The target is a short-chain dehydrogenase from Chitinophagaceae, possibly just one domain of the enzyme.

Target sequence: MTITQIDAFVRKVESENLAVKISLKSREPFIGIFVVSKDYEDLKSKNFWRIIGQKNIQNYQTSKDVNLSRIYSGTEITSLKLV

Starting minibinder sequence: NDDDDEKEYIKNFRKKLKYAEKKYDKLKKRAKKIDDEEKREDYEDALEGIRHFAELFKKSSSGSDESLVRIVRAFRKDFINAFKELMKLLKKNQ

Predicted starting complex, target first:
Amino acid sequence: MTITQIDAFVRKVESENLAVKISLKSREPFIGIFVVSKDYEDLKSKNFWRIIGQKNIQNYQTSKDVNLSRIYSGTEITSLKLV
Amino acid sequence: NDDDDEKEYIKNFRKKLKYAEKKYDKLKKRAKKIDDEEKREDYEDALEGIRHFAELFKKSSSGSDESLVRIVRAFRKDFINAFKELMKLLKKNQ
Repeated sequence: MTITQIDAFVRKVESENLAVKISLKSREPFIGIFVVSKDYEDLKSKNFWRIIGQKNIQNYQTSKDVNLSRIYSGTEITSLKLV
Repeated sequence: NDDDDEKEYIKNFRKKLKYAEKKYDKLKKRAKKIDDEEKREDYEDALEGIRHFAELFKKSSSGSDESLVRIVRAFRKDFINAFKELMKLLKKNQ
């Protein structure tokens, strides 16, 4: 997906920490939440996005530890859907 | 000193990217043989992210240089740790 497409989606869901179904080119879809941290604009500028995988969602919501996220390339993302 | 530290971060990260890129096909084949689905997918995602960032890094211009250090620092934990685990896959055989 493009930077513009993903950014528009992330801005819609970020304030509510909504769970998202993330589809990728090379693997099965997974459930996660997008993280908007101080490095968001830098990562976005190169089409990179921080996502908390389902196993870490509860821990992230408690700790707000950005290190629970992984960085994904927007070129690998094929679709984003609210769960 | 901050400039020298930042140049060293970029130099070290670039070296790891070049090596991962050179070994990408071998690492991908070995990652696919991992039985644990979650671990296999984590390694495959890390390899793909490293490959894409390596391509962007080669195409970097003076206009993107100031943001490059911040992006490298954002990737530091994610890719450095994944890189260490992927290097273990290479050392097991040949």

All structures and binding effects described here were predicted by computation, and none was measured in a laboratory.

Round 1 tested R70N in the binder's third helix. The starting design, which served as the reference, could not be placed reliably on the target, so the arginine had no known partners. The swap was predicted to be neutral. Trading a long, positive side chain for a short amide left the placement just as uncertain, and the reference was kept.

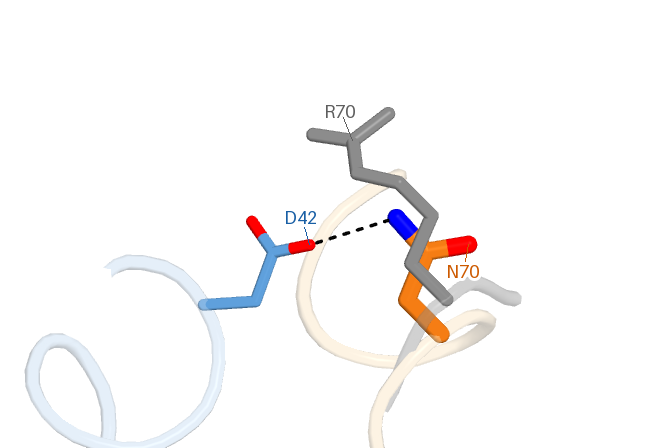
Binder swap R70N with target D42, showing the old side chain in gray, the new one in orange and target residues in blue. These views use one predicted model apiece and draw its polar contacts as dashes; the text counts only contacts that most of the models share.

Round 2 paired E48P in the binder's second helix with F75W in its third. Neither original residue had established contacts. Together they were predicted to be deleterious, and no dependable pose emerged. Proline lacks the backbone NH needed for helical hydrogen bonding, while tryptophan demands more room than phenylalanine. Either could have been responsible.

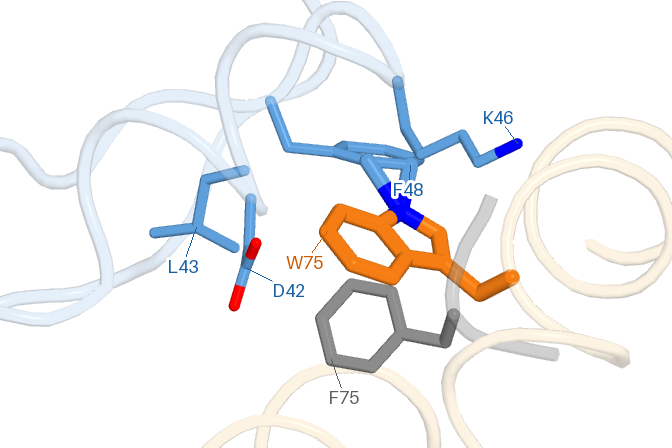
Binder swap F75W with target D42, L43, K46 and F48, the old binder superimposed on the new pose.

Round 3 returned to the binder's R70, whose partners were unknown, with R70G. The prediction was deleterious, and the complex remained ill-defined. Glycine makes a backbone more flexible and tends to destabilize helices, which might explain why it fared worse than asparagine.

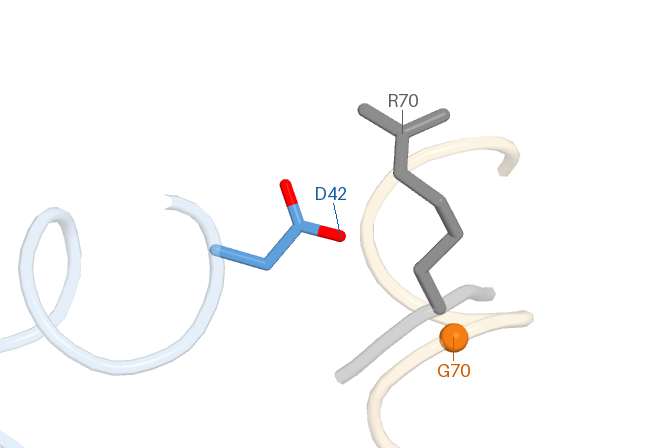
Binder swap R70G, drawn with target D42.

In round 4, A46I and E48K were made together in the binder's second helix, where neither old side chain could be assigned a contact. This combination was predicted to be deleterious. It added branched bulk at one position and reversed the charge at the other, but with no trustworthy pose the cost could not be traced to either.

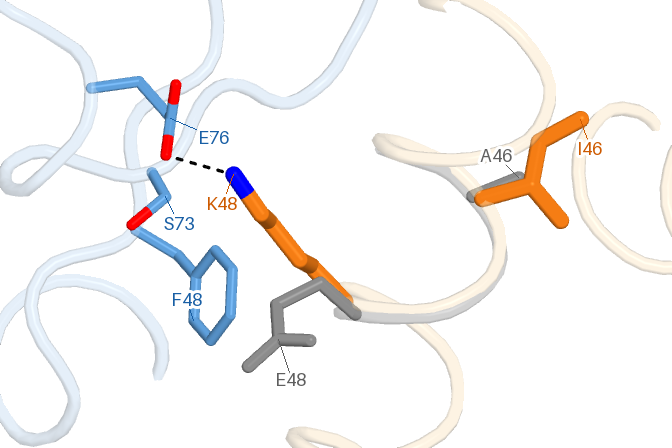
Binder swaps E48K and A46I with target F48, S73 and E76, the old binder overlaid on the new pose.

Round 5 introduced E41Q, removing a negative charge from the second helix while keeping the side chain's size. The glutamate had no defined partner. The predicted effect was neutral. In the new model, Q41 lay against target R27 and hydrogen-bonded to it, as an amide oxygen readily can with arginine. That contact brought no overall gain, and the swap was not kept.

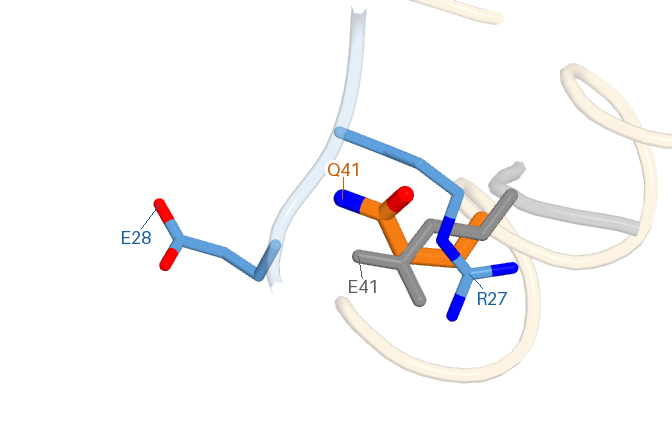
Binder swap E41Q beside target R27 and E28.

Round 6 combined E41H with L56P, both in the second helix and both at positions without known contacts. The pair was predicted to be deleterious, and the binder found no settled position. A proline within the helix was the more obvious suspect, although this round could not separate it from the histidine.

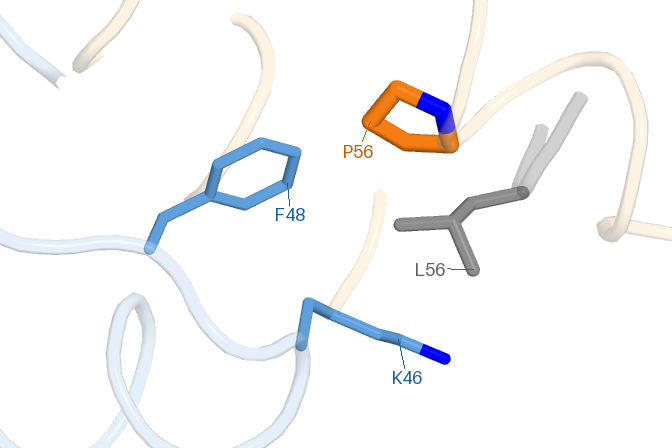
Binder swap L56P with target K46 and F48.

E38Q and H52F made up round 7, again replacing second-helix residues whose partners were undetermined. They were predicted to be neutral as a pair. One removed a charge and the other supplied a more hydrophobic ring, yet the placement stayed unresolved and neither was retained.

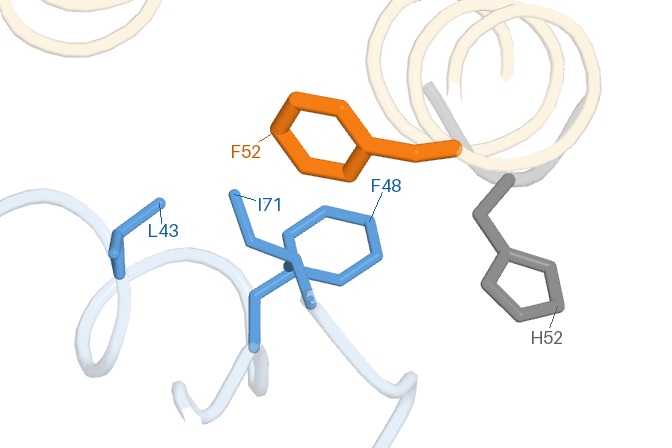
Binder swap H52F with target L43, F48 and I71, the old binder superimposed on the new pose.

Round 8 tried D78S in the third helix, exchanging an aspartate with no assignable contacts for a small, uncharged hydroxyl side chain. A neutral effect was predicted. The variant also lacked a reliable pose, so the result said little about what this position might do in a well-formed interface.

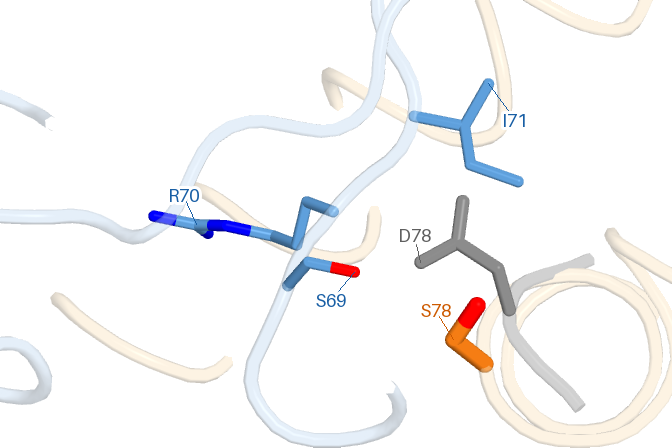
Binder swap D78S with target S69, R70 and I71.

Round 9 placed an aromatic ring on the third helix with R70Y, the binder's arginine still having no identified partner. This swap was predicted to be deleterious, and no credible contacts explained why. Loss of charge alone seemed an insufficient reason, since uncharged asparagine had been tolerated.

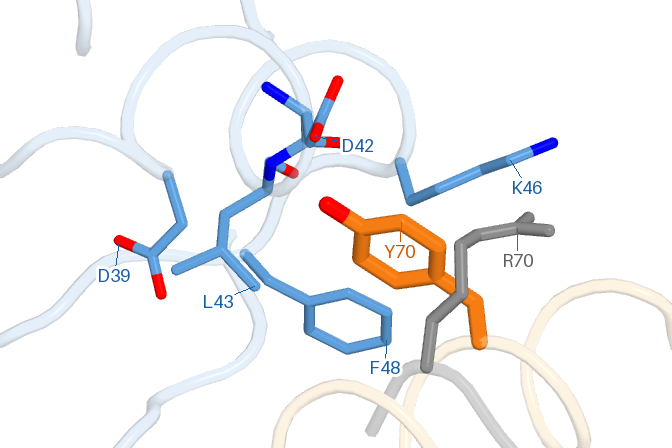
Binder swap R70Y with target D39, D42, L43, K46 and F48, the old binder overlaid on the new pose.

Round 10 moved one residue along the binder to I71R. What the isoleucine touched was unknown. Arginine was predicted to be deleterious here, and the pose remained doubtful. If the position needed to tuck against nonpolar atoms, a long, charged side chain would have been an awkward fit.

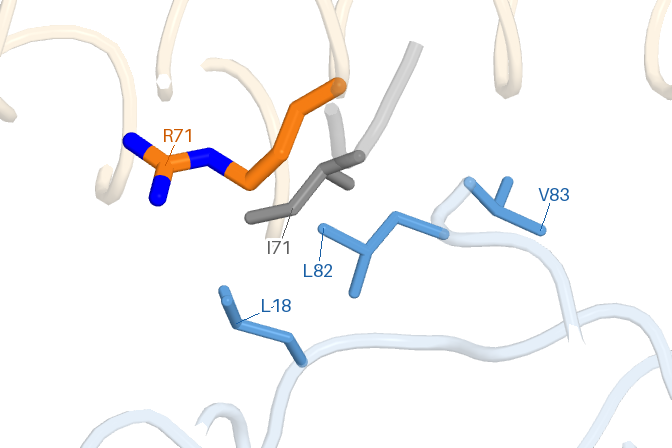
Binder swap I71R with target L18, L82 and V83, the old binder superimposed on the new pose.

Round 11 tested L56P by itself, replacing a second-helix leucine with no established contacts. The swap was predicted to be deleterious and gave no dependable placement. The proline was therefore costly even without E41H, perhaps because it distorted the helix or removed useful hydrophobic surface.

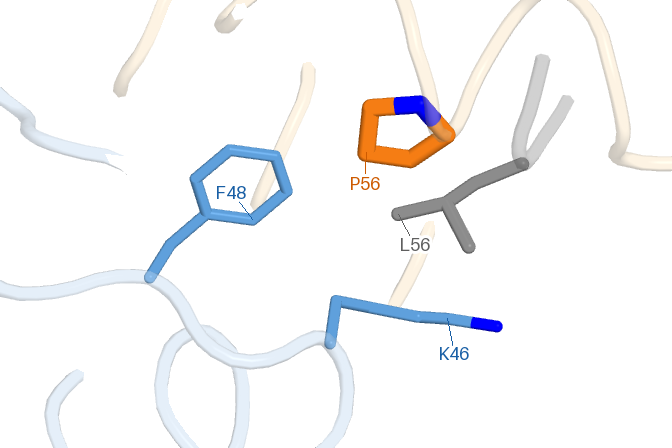
Binder swap L56P, drawn with target K46 and F48.

In round 12, F53Q exchanged an aromatic ring in the second helix for a polar amide. No target contact was known for the phenylalanine. The result was a deleterious prediction, with the complex still poorly defined. The ring may have helped hold the binder's own helices together, though that was only conjecture.

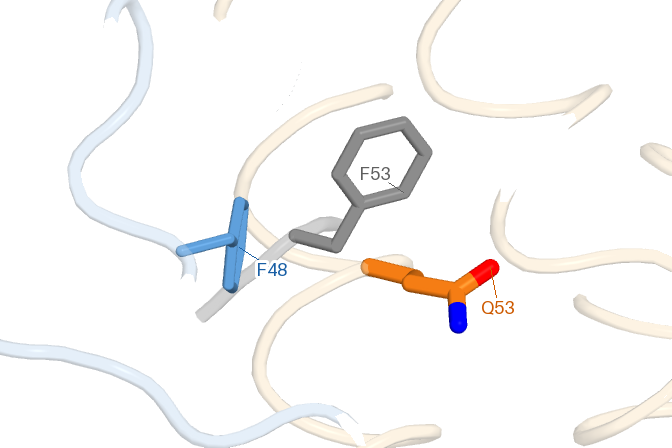
Binder swap F53Q with target F48.

Round 13 made H52M in the same helix, where the histidine's partners remained undetermined. Methionine was predicted to be neutral and did not settle the pose. As with the earlier pair containing H52F, extra hydrophobicity at this position was apparently not enough to anchor the binder.

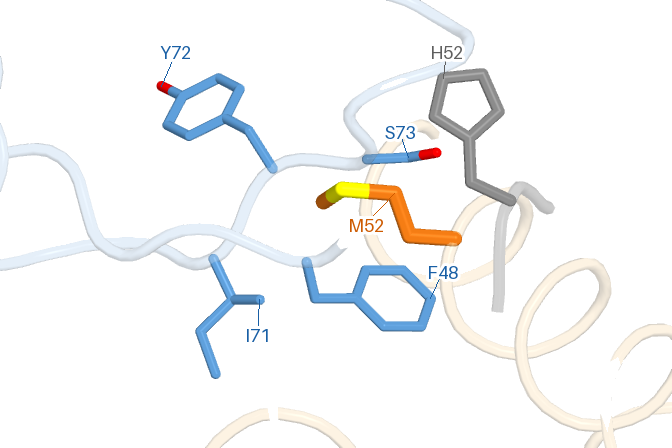
Binder swap H52M with target F48, I71, Y72 and S73, the old binder overlaid on the new pose.

Round 14 examined E48P alone, at a second-helix glutamate that still had no assignable contacts. It was predicted to be deleterious, and no reliable pose appeared. Disruption of the helix was the likely cause. This swap could have accounted for the loss in round 2, leaving the effect of F75W unknown.

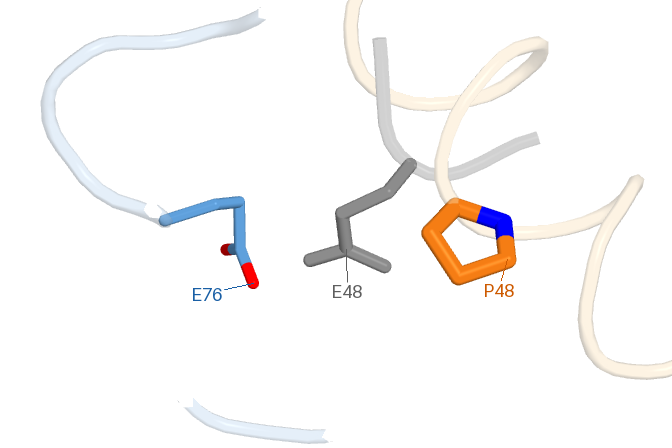
Binder swap E48P with target E76.

Round 15 trimmed a third-helix side chain to a methyl group with F75A. The phenylalanine's contacts were unknown. The prediction came out neutral, and A75 only grazed target I71. The reference may simply have had no stable packing for the missing ring to weaken, and it stayed unchanged.

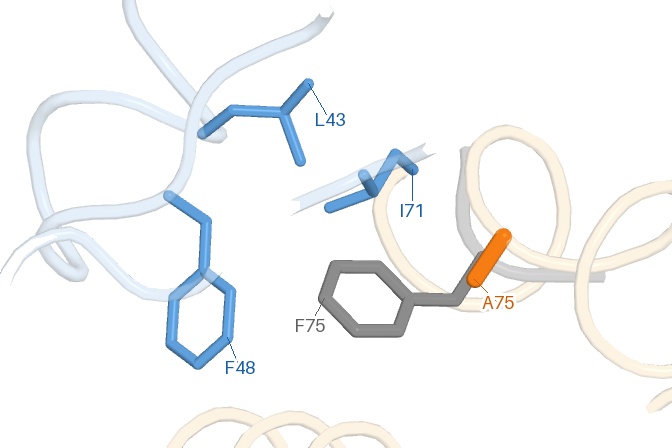
Binder swap F75A with target L43, F48 and I71.

Round 16 tested I71L in the binder's third helix, replacing an isoleucine of unknown contacts with its isomer. This swap was predicted to be strongly beneficial, and the variant became the reference. The binder now had a well-defined pose, with L71 resting against D42, L43 and K46 on a target helix. Leucine branches farther from the backbone than isoleucine and is more favorable in helices, so it probably fitted better against target L43 and the carbon portions of the charged neighbors. With arginine having done poorly, the position seemed to need both a nonpolar side chain and a particular shape.

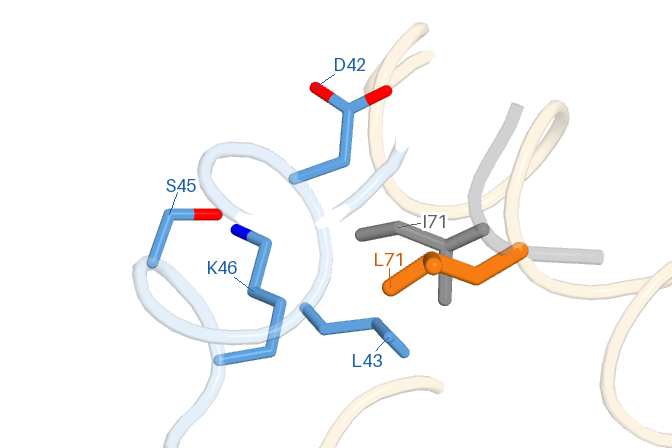
Binder swap I71L with target D42, L43, S45 and K46.

Round 17 added R76K and D78S to the third helix of this new reference. Binder R76 had made no persistent target contact, whereas D78 lay against target R70 and I71 and hydrogen-bonded to the backbone of target I71. The pair was predicted to be strongly deleterious and was discarded. The well-defined pose was lost. Serine probably could not replace the aspartate's grip on the target strand, although a contribution from R76K could not be excluded. D78S had looked harmless in round 8, but there had been no settled interface to disrupt then.

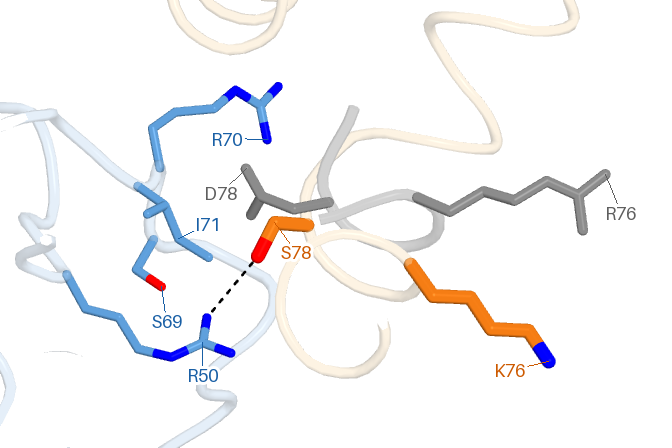
Binder swaps D78S and R76K with target R50, S69, R70 and I71.

Round 18 applied E48Q to the I71L reference. The second-helix glutamate had been pressed against target E76, putting like charges close together. The swap was predicted to be beneficial and was carried forward. Q48 hydrogen-bonded to target R70, and the pose shifted. Binder D45 gained packing and a salt bridge with target R70, and binder H52 came to lie against target Y72. Meanwhile, binder E38 lost its packing and salt bridge with target K55, and binder E41 lost its packing against target R27.

Glutamine likely relieved the repulsion while preserving length, hydrogen bonding and the helix. Proline had also removed the charge, but presumably at the helix's expense. Lysine had been tried only alongside A46I in the starting design, so its own effect remained unclear.

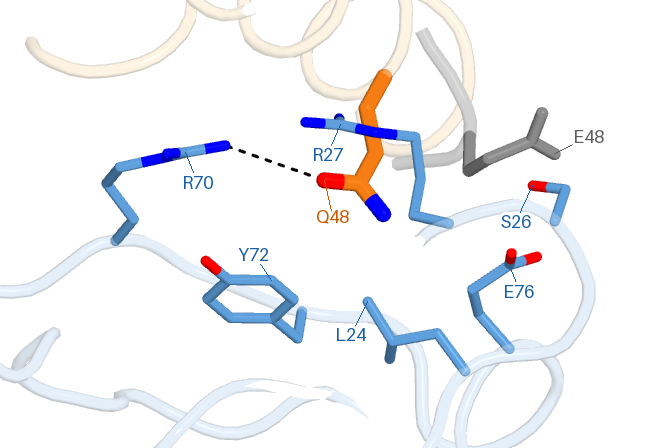
Binder swap E48Q with target L24, S26, R27, R70, Y72 and E76.

Round 19 brought S67E and A74I into the third helix of the reference carrying I71L and E48Q. Binder S67 had only brushed target D42 and K46, and A74 had hydrogen-bonded through its backbone to target R50. Together the swaps were predicted to be beneficial, and both were kept. E67 formed a salt bridge with target K46, while I74 nestled against target D39, D42 and L43. Elsewhere, binder H52 gained packing on target F48, and the backbone of binder K59 hydrogen-bonded to target K46. Binder D65 gave up its salt bridge to that lysine, and binder L71 no longer packed on target L43.

The glutamate appeared to take over the charge pairing from D65, and the isoleucine to cover surface that alanine could not reach. Neither was tested alone, so the gain could not be divided between them.

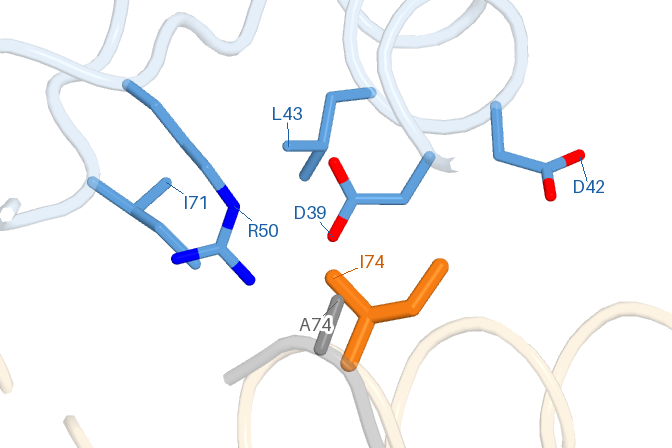
Binder swap A74I with target D39, D42, L43, R50 and I71.

The best design overall carried E48Q, S67E, I71L and A74I. It was predicted to be a large improvement on the start, with a well-defined interface.

Final sequence: NDDDDEKEYIKNFRKKLKYAEKKYDKLKKRAKKIDDEEKREDYEDALQGIRHFAELFKKSSSGSDEELVRLVRIFRKDFINAFKELMKLLKKNQ

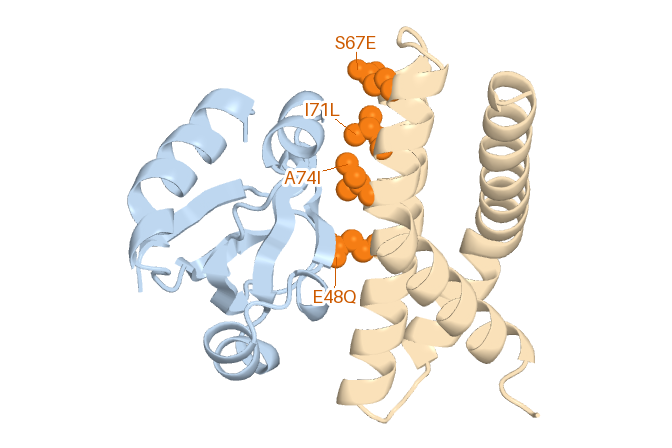
The final complex, with the target in pale blue, the binder in pale orange and side chains that differ from the start as orange spheres.

For this target, the predictions favored nonpolar packing by the binder's second and third helices, bordered by complementary polar groups. In the final model, binder L71 and I74 covered the target's D39 to K46 stretch, and binder F75 met target L43, F48 and I71. Binder H52, E55 and L56 also gathered around target F48. The clearest single preference was for leucine at binder position 71, with a larger aliphatic residue at 74 supported only as part of a pair.

Around that patch, the model placed acidic binder residues opposite basic target ones: E38 with K55, E41 and D45 with R27, and E67 with K46. Binder R70 supplied a positive partner for target D42. An uncharged amide was favored at binder position 48, where Q48 ended up hydrogen-bonded to target R27 and resting on target Y72. Binder H52, K59, K77 and D78 hydrogen-bonded to the target's backbone at S73, K46, N67 and I71, respectively, and binder E55 to target S73 and T75. Most of these pairings were seen in the model without being tested individually.

The predictions argued against proline in the second helix, a negative charge close to target E76, and, in the starting design, glutamine at binder position 53, glycine or tyrosine at 70 and arginine at 71. They also favored leaving binder R76 and D78 in place once the pose had formed, since a swap that looked neutral in a poorly placed binder was no guide to its safety later.